# Shaping a nanobody against a dTTP/UTP pyrophosphatase

The target, dTTP/UTP pyrophosphatase from Saprospira: MSASIPLFFPEIEILLASKSPRRQQLLRDMGLRFQQIAQNVEEDYPPTLPLADIALFLAQKKARSVLHLLKKPEQLLLCSDTTVIDAKNSYEKPQSAEEAKAFLRALSGKTHEVRTAVCLWGQEKRYDIVGSSKVEFAELTDQQIEYYVSHFQPFDKAGGYAIQEWIGLIGIKGIQGSYFNIVGLPSQQLFAALCDYQTILDQKK

The starting nanobody: QVQLQESGGGLVQAGGSLRLSCAASGSIYEFNTMGWYRQAPGKQREFVAISFPEHPVYAGSVKGRFTISRDNAKNTVYLQMNSLEPEDTAVYYCNVRYARQRYWGQGTQVTVSA

Predicted structure:
């Protein structure tokens, strides 16, 4: 592919505090200018925090830790966190093949929620965005789970899976909400916030 | 902060049974991975069993002999060990993972004599 995506909001510089290759690629595909920055905050959260609030809490914690890097009105911090949850559980990034298999068995044959929070924070305005999508798994056999975990090693992914991989092709019956939110960004909501911020910058000129 | 206290280890004859317990201090929490690992002298710590929450995974060497279970009201995980073999001799460690943190107990000795 030789065609490039047009650059949108060329005045805005996104300071991306994420190591996720998926988020970086989504920003590039949206035609957005960004610079990756380091962020090393502890990702613990209060055990009493409601499951639905985890992603936003952590995105805000990350954003507060790098707020000092905002130097110009044209700069926006982008901090994000993704959670995979159901009524009773949060499915974190698995730390072993055994944990990944346990997660996928628990998700098998059920509908769960993927929440991706984005804190888009600038000197002129701060946006706290939460995307929510539902994902329905078919019943997965132990052989399918073992194959996926051993060959794809989904240890950097909440829930122990990525929808764009083999398991999504054979095991996901449907989704409600944005596909891109499941991948790693509430992209439409993010783009709308950028439009609003550009309007603010234009009014300051 | 979570603290883990294992109990139920000891000396048992081959073919016997033991039940390990691990109590976690702290508030009752709806989600976590709880499990058991073991370390024989001179070997690396190895996986035995985990549960999340209702779905167990076992190491191949213990499947069918060991059963992991949980009592969430007591923040306690159990390991029922049946048909014990001398190769099961090890220090057994409880492990809990929740809220993106992982906690280990101090271990309990299990010794299986021939």
């Amino acid at each position: 592919m030789s065609a490039s995506i047009p650059l949108f909001f060329p005045e805005i510089e996104i300071l991306l505090a994420s190591k996720s290759p998926r988020r970086q690629q989504l920003l590039r595909d949206m035609g957005l200018r960004f610079q990756q920055i380091a962020q090393n905050v502890e990702e613990d959260y209060p055990p009493t925090l409601p499951l639905a609030d985890i992603a936003l809490f952590l995105a805000q914690k990350k954003a507060r830790s790098v707020l000092h890097l905002l130097k110009k009105p044209e700069q926006l911090l982008l901090c994000s966190d993704t959670t995979v949850i159901d009524a009773k559980n949060s499915y974190e990034k698995p730390q072993s093949a055994e944990e990944a298999k346990a997660f996928l068995r628990a998700l098998s044959g059920k509908t769960h929620e993927v929440r991706t929070a984005v804190c888009l924070w600038g000197q002129e305005k701060r946006y706290d965005i939460v995307g929510s999508s539902k994902v329905e798994f078919a019943e997965l056999t132990d052989q399918q789970i073992e194959y996926y975990v051993s060959h794809f090693q989904p240890f950097d992914k909440a829930g122990g899976y990525a929808i764009q991989e083999w398991i999504g092709l054979i095991g996901i019956k449907g989704i409600q909400g944005s596909y891109f939110n499941i991948v790693g960004l509430p992209s439409q909501q993010l783009f709308a916030a950028l439009c609003d911020y550009q309007t603010i910058l234009d009014q300051k000129k | 902060q979570v603290q883990l206290q294992e109990s139920g280890g000891g000396l048992v004859q081959a073919g016997g049974s033991l039940r390990l317990s691990c109590a976690a201090s702290g508030s009752i929490y709806e989600f976590n991975t709880m499990g058991w690992y073991r370390q024989a002298p001179g070997k690396q710590r190895e996986f035995v069993a985990i549960s999340f929450p209702e779905h167990p995974v076992y190491a191949g060497s213990v499947k069918g002999r060991f059963t992991i279970s949980r009592d969430n009201a007591k923040n306690t995980v159990y390991l029922q060990m049946n048909s014990l073999e001398p190769e099961d001799t090890a220090v057994y460690y409880c492990n809990v993972r929740y809220a993106r943190q992982r906690y280990w107990g101090q271990g309990t000795q299990v010794t299986v004599s021939a």

The site on the target included an acidic loop from E42 to T48, another loop from K88 to Q95, and a helix running from E98 to A106. The nanobody began with CDR2 along the helix, CDR3 against the acidic loop and CDR1 between them. Residues are numbered sequentially along each chain, with no antibody scheme.

All structures and binding changes were computer predictions, not laboratory measurements. Each mutant was made from the current lead, the best design up to that point, and compared with it.

## Along the helix and its neighbouring loop

V57T, in CDR2, left predicted binding unchanged. Valine had rested against target E98 and A102, whereas threonine hydrogen-bonded to target R105. Meanwhile, the backbone of binder P56 lost its own hydrogen bond to that arginine, so gains and losses may have cancelled. The starting design remained the current lead.

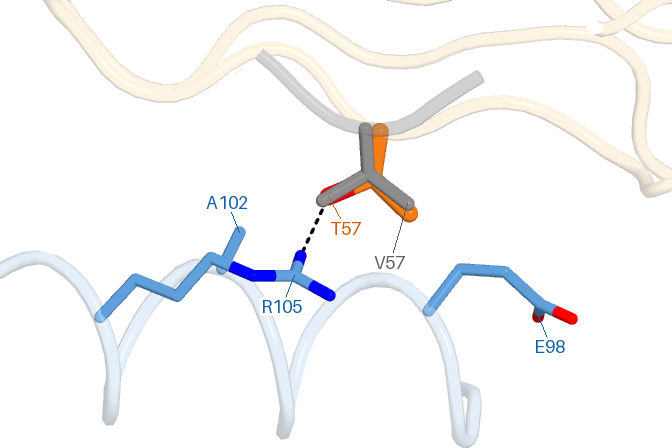
V57T near target E98, A102 and R105, with the old side chain gray, the new one orange and target residues blue. Each close-up shows one of several predicted models, with close polar atoms joined by dashes; the description keeps to bonds found in a majority of the models.

With T33I, in CDR1, predicted affinity rose. Threonine had hydrogen-bonded to target E99. Isoleucine gave up that bond but stayed against the glutamate and also reached target F103. Nonpolar contact with this ring was probably worth more than the hydroxyl's bond, and the mutant became the current lead.

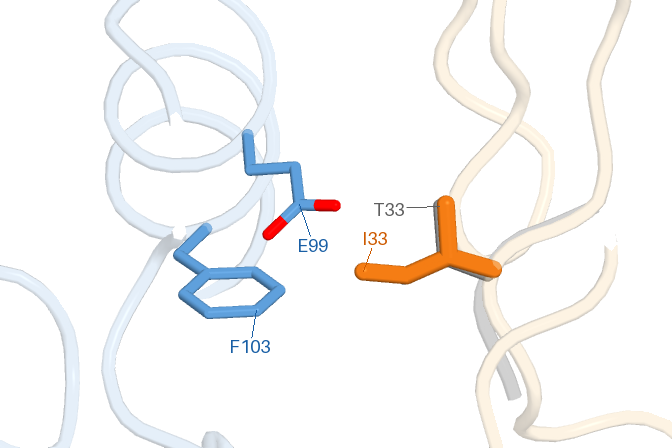
T33I beside target E99 and F103.

E30G, also in CDR1, ranked about the same and was not kept. The glutamate had only grazed target K88, and glycine made no lasting contact, suggesting that this side chain contributed little.

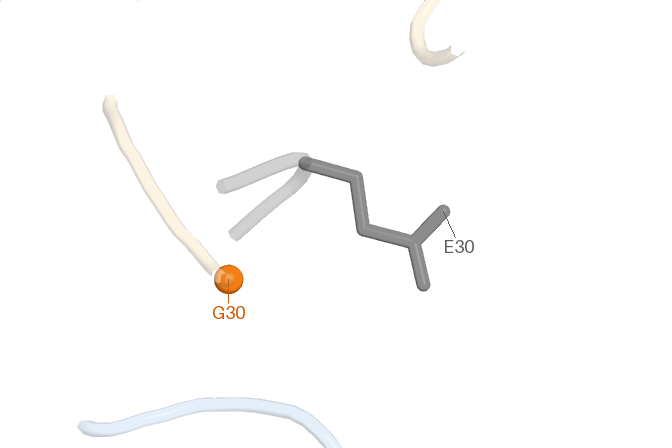
E30G, with the old binder overlaid on the new pose and no target residue close enough to draw.

The CDR2 pair F52A and V57M was predicted to bind far more weakly and was dropped. Binder F52 had nestled among target N89, Y91, F103 and A106, while alanine scarcely reached target A102. Methionine lay along target K101, A102 and R105, leaving E98. Removing the ring from its largely hydrophobic seat was a likely cause, although this mutant could not separate the substitutions.

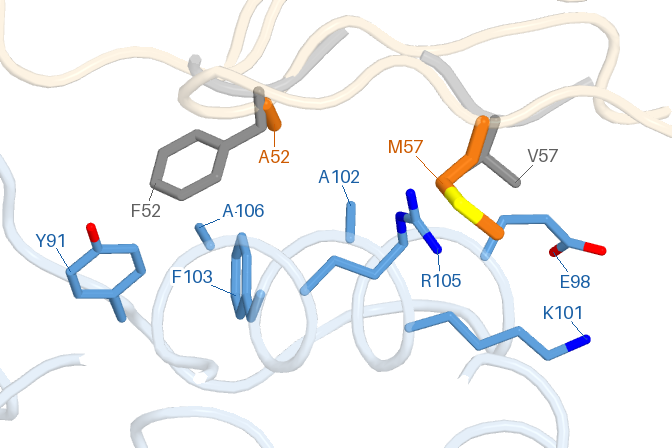
F52A and V57M with target Y91 and helix residues including A102, F103 and R105.

## Across the target's loops

Combining P53I in CDR2 with R97M and A99Y in CDR3 sharply reduced predicted binding. Binder R97 had formed a salt bridge with target E99 and a hydrogen bond to the backbone of target K93. Methionine could supply neither and lay against target E92 instead. The isoleucine leaned on target N89 and Y91, and the tyrosine on target Y45 and P47. Losing arginine's polar bonds may have outweighed that added packing, but the blame could be shared. None was kept.

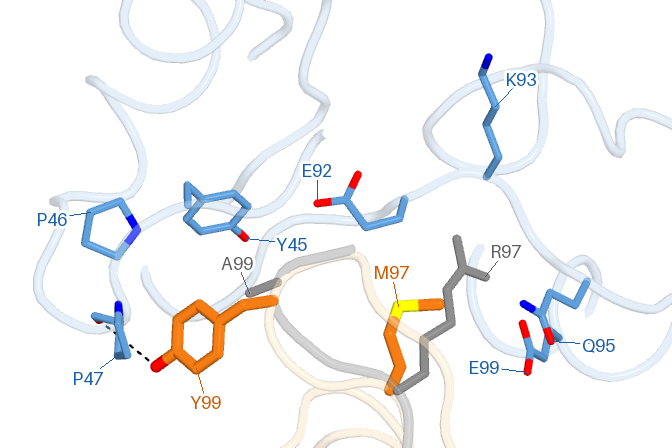
R97M and A99Y among target Y45, P47, E92, K93 and E99.

The mutant carrying F31L, P56E and Q101H, a substitution in each CDR, ranked far worse and was discarded. Leucine lost phenylalanine's contacts with target K88 and N89, and the backbone at binder position 56 no longer bonded to target R105. Histidine met target D44 as glutamine had. The visible losses thus centred on CDR1 and CDR2, without singling out a cause.

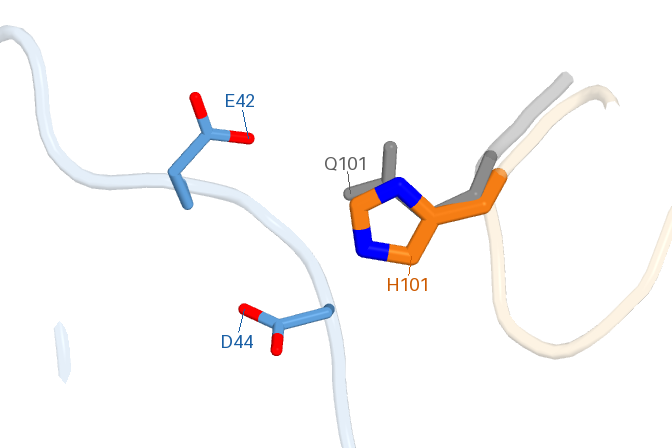
Q101H beside target E42 and D44.

Predicted binding improved with I28T and F31N in CDR1 plus Y98L in CDR3. Binder position 28 had no stable contact before or after. Asparagine kept phenylalanine's contact with target N89 but not K88, and leucine took over from tyrosine against target P47. These contacts did not explain the gain, and all three substitutions entered the current lead together.

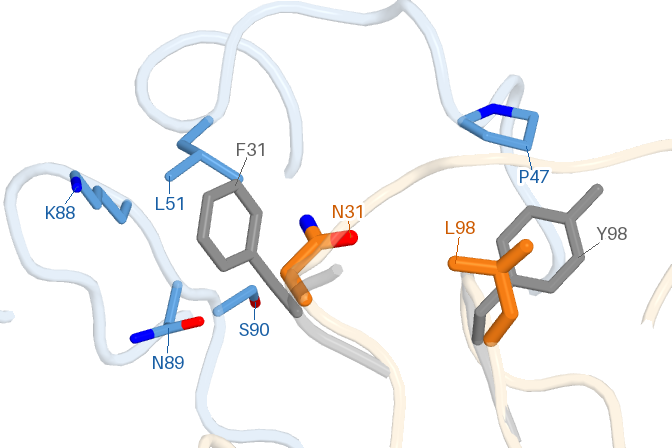
F31N and Y98L with target P47, K88, N89 and S90.

## Where CDR2 meets the end of the helix

P53A with H55V was predicted to bind more tightly and became the current lead. Alanine, like proline, only brushed target N89 and A106, while valine retained histidine's contacts with target R105 and A106. Nearby, binder F52 gained contact with target A102 and A106, and binder N31 formed a hydrogen bond to the backbone of target S90. Together, the smaller side chains may have let their neighbours settle closer.

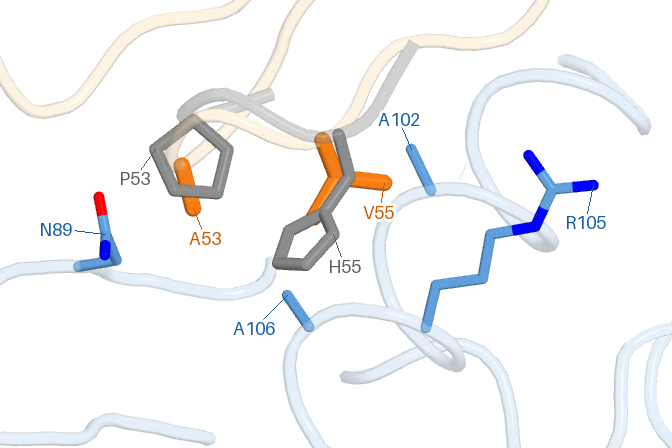
P53A and H55V near target N89, A102, R105 and A106.

## The acidic patch and the helix face

R100Y, in CDR3, lowered predicted affinity. Arginine had made salt bridges with target E43, D81 and E92 while lying against target Y45 and L58. Tyrosine preserved much of the packing and brought backbone-mediated hydrogen bonds with target E92 and K93. These apparently could not replace a positive charge among so many carboxylates, and arginine stayed.

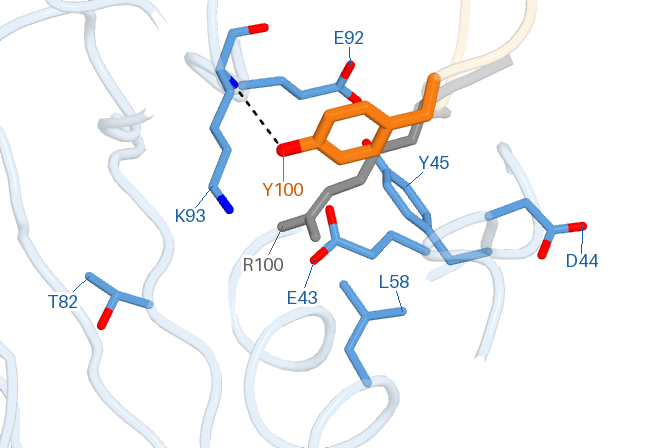
R100Y among target E43, Y45, L58, E92 and K93.

I33W, in CDR1, ranked far worse, so isoleucine was retained. Tryptophan touched the same target residues, E99 and F103, but binder N31 lost its contact with target N89 and its hydrogen bond to target S90. The bulky indole may have pushed this part of CDR1 off the target.

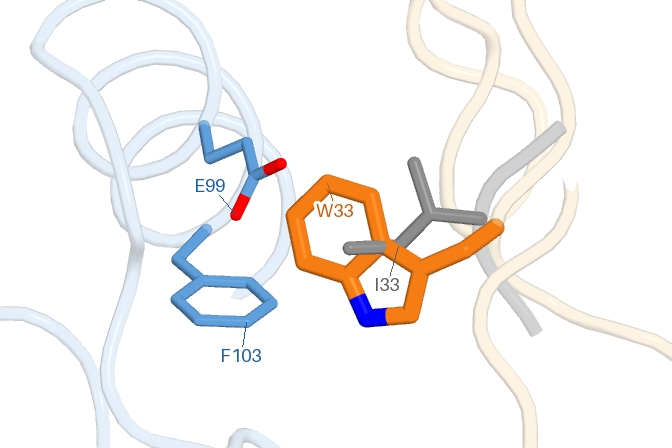
I33W next to target E99 and F103.

Predicted binding was weaker with Y29V and R100I, and neither was carried forward. In CDR1, valine lost tyrosine's hold on target P47. In CDR3, isoleucine sat against target E42, E43 and D44 without arginine's salt bridges. A nonpolar side chain seemed a poor match for those acids, though the CDR1 loss could also have mattered.

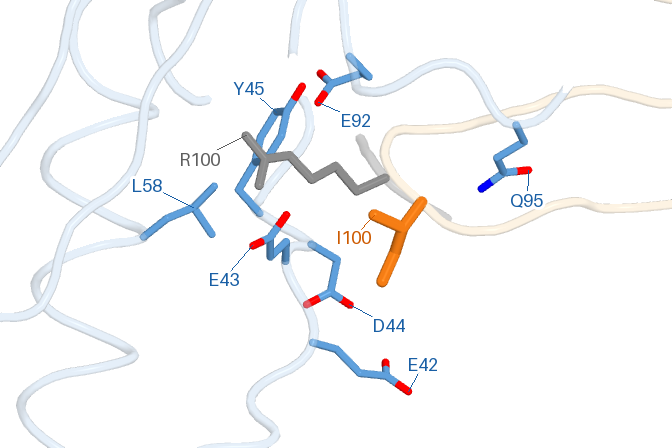
R100I with target E42, E43, D44, E92 and Q95.

P56T, in CDR2, made no appreciable difference to predicted binding, and proline stayed. The hydrogen bond to target R105 came from the binder's backbone and survived the substitution, which may explain the tolerance.

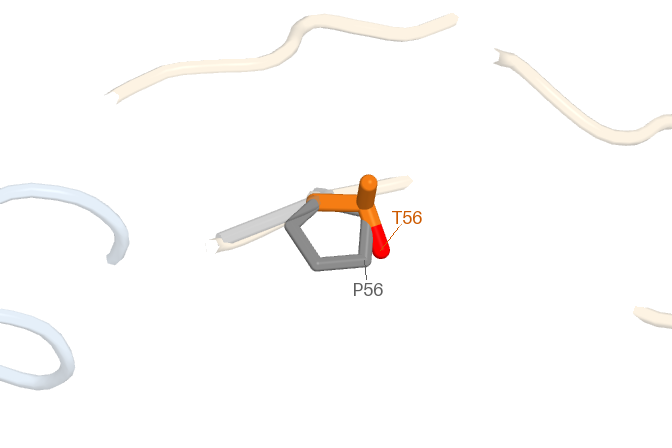
P56T, with no target residue near enough to be drawn.

The CDR3 substitutions R97K and Q101Y ranked worse together and were set aside. Lysine reproduced arginine's contacts with target K93, Q95 and E99, salt bridge included. Glutamine had hydrogen-bonded to target E42 and rested on D44, whereas tyrosine merely skimmed E42. That was the clearer loss, but a cost from lysine's different geometry could not be excluded.

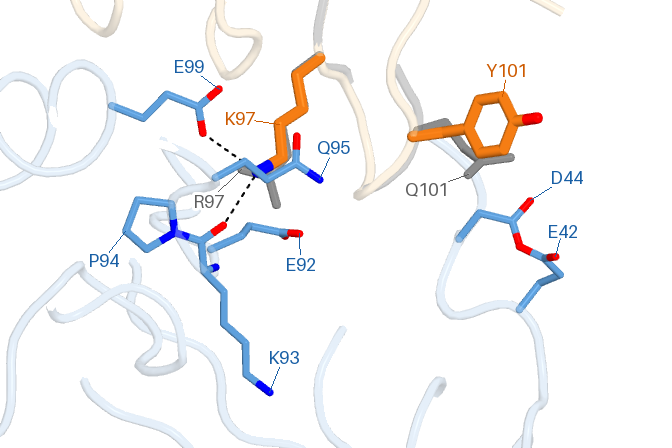
R97K and Q101Y with target E42, D44, K93, Q95 and E99.

## The aromatic patch and its rim

Predicted affinity fell steeply with F52L, in CDR2. Leucine still reached target Y91, A102 and F103 but lost N89 and A106, and the bond from binder P56 to target R105 disappeared. Hydrophobicity alone seemed insufficient here, where a broad, flat ring could span the loop and helix. Phenylalanine was kept.

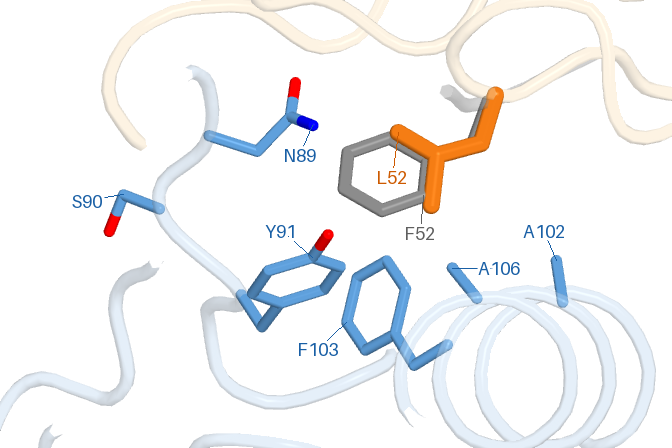
F52L among target N89, Y91, A102, F103 and A106.

Next door, A53Y reduced predicted binding and was rejected. Where alanine had hardly met the target, tyrosine pressed against target K88 and N89 and hydrogen-bonded to the lysine. However, binder N31 lost its contact with target N89 and its bond to S90. The large ring may have made its own contacts at the expense of more useful ones.

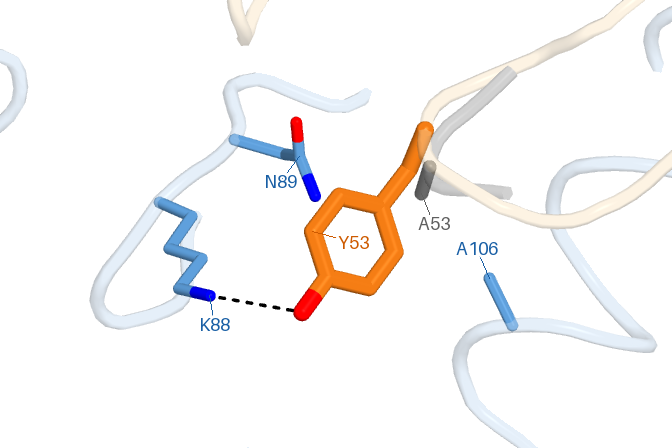
A53Y near target K88, N89 and A106.

V57H, further along CDR2, was predicted to bind more weakly, leaving the current lead unchanged. Histidine contacted and hydrogen-bonded to target R105 but gave up valine's packing against target E98, K101 and A102. Threonine had made a similar trade at no cost, so a compact, branched shape may have mattered more than polarity.

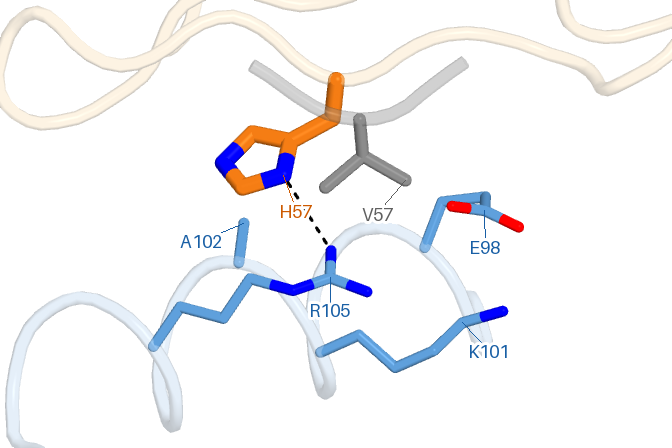
V57H beside target E98, K101, A102 and R105.

## The whole interface

The best design carried I28T, F31N, T33I, P53A, H55V and Y98L. It ranked far better than the start, and its interface was predicted with confidence.

Its sequence: QVQLQESGGGLVQAGGSLRLSCAASGSTYENNIMGWYRQAPGKQREFVAISFAEVPVYAGSVKGRFTISRDNAKNTVYLQMNSLEPEDTAVYYCNVRLARQRYWGQGTQVTVSA

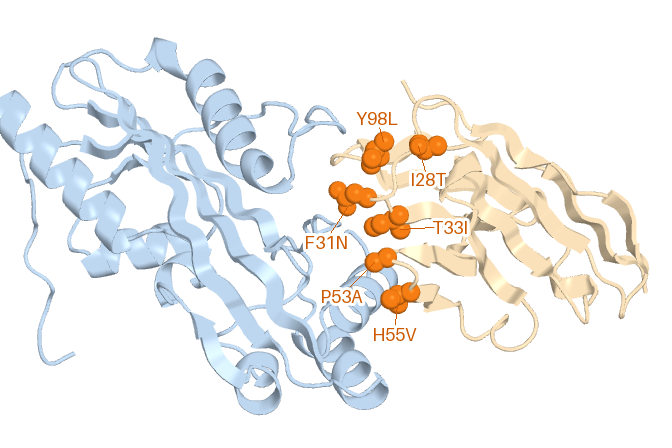
The final complex, with the target pale blue, the binder pale orange and side chains that differ from the start as orange spheres.

## What this target wants from a binder

The predictions favored a closely fitted hydrophobic centre around target Y91 and F103. That meant an aromatic ring at binder position 52, where even leucine fell far short, and a medium-sized nonpolar residue at 33, where isoleucine beat both threonine and tryptophan.

In CDR3, they favored positive charge facing the target's acids, most clearly arginine at 100 against target E43, D81 and E92. Arginine at 97, paired with target E99, and glutamine at 101, bonded to target E42, also looked worth keeping, though that evidence came from combined substitutions.

Around the centre, the predictions favored compact binder residues: valine or threonine at 57 and, as a pair, alanine at 53 and valine at 55. The things to avoid were shrinking the ring at 52, removing the charge at 100, and adding bulky rings at 33, 53 or 57. A new hydrogen bond was no guarantee of stronger predicted binding when it displaced existing packing or salt bridges.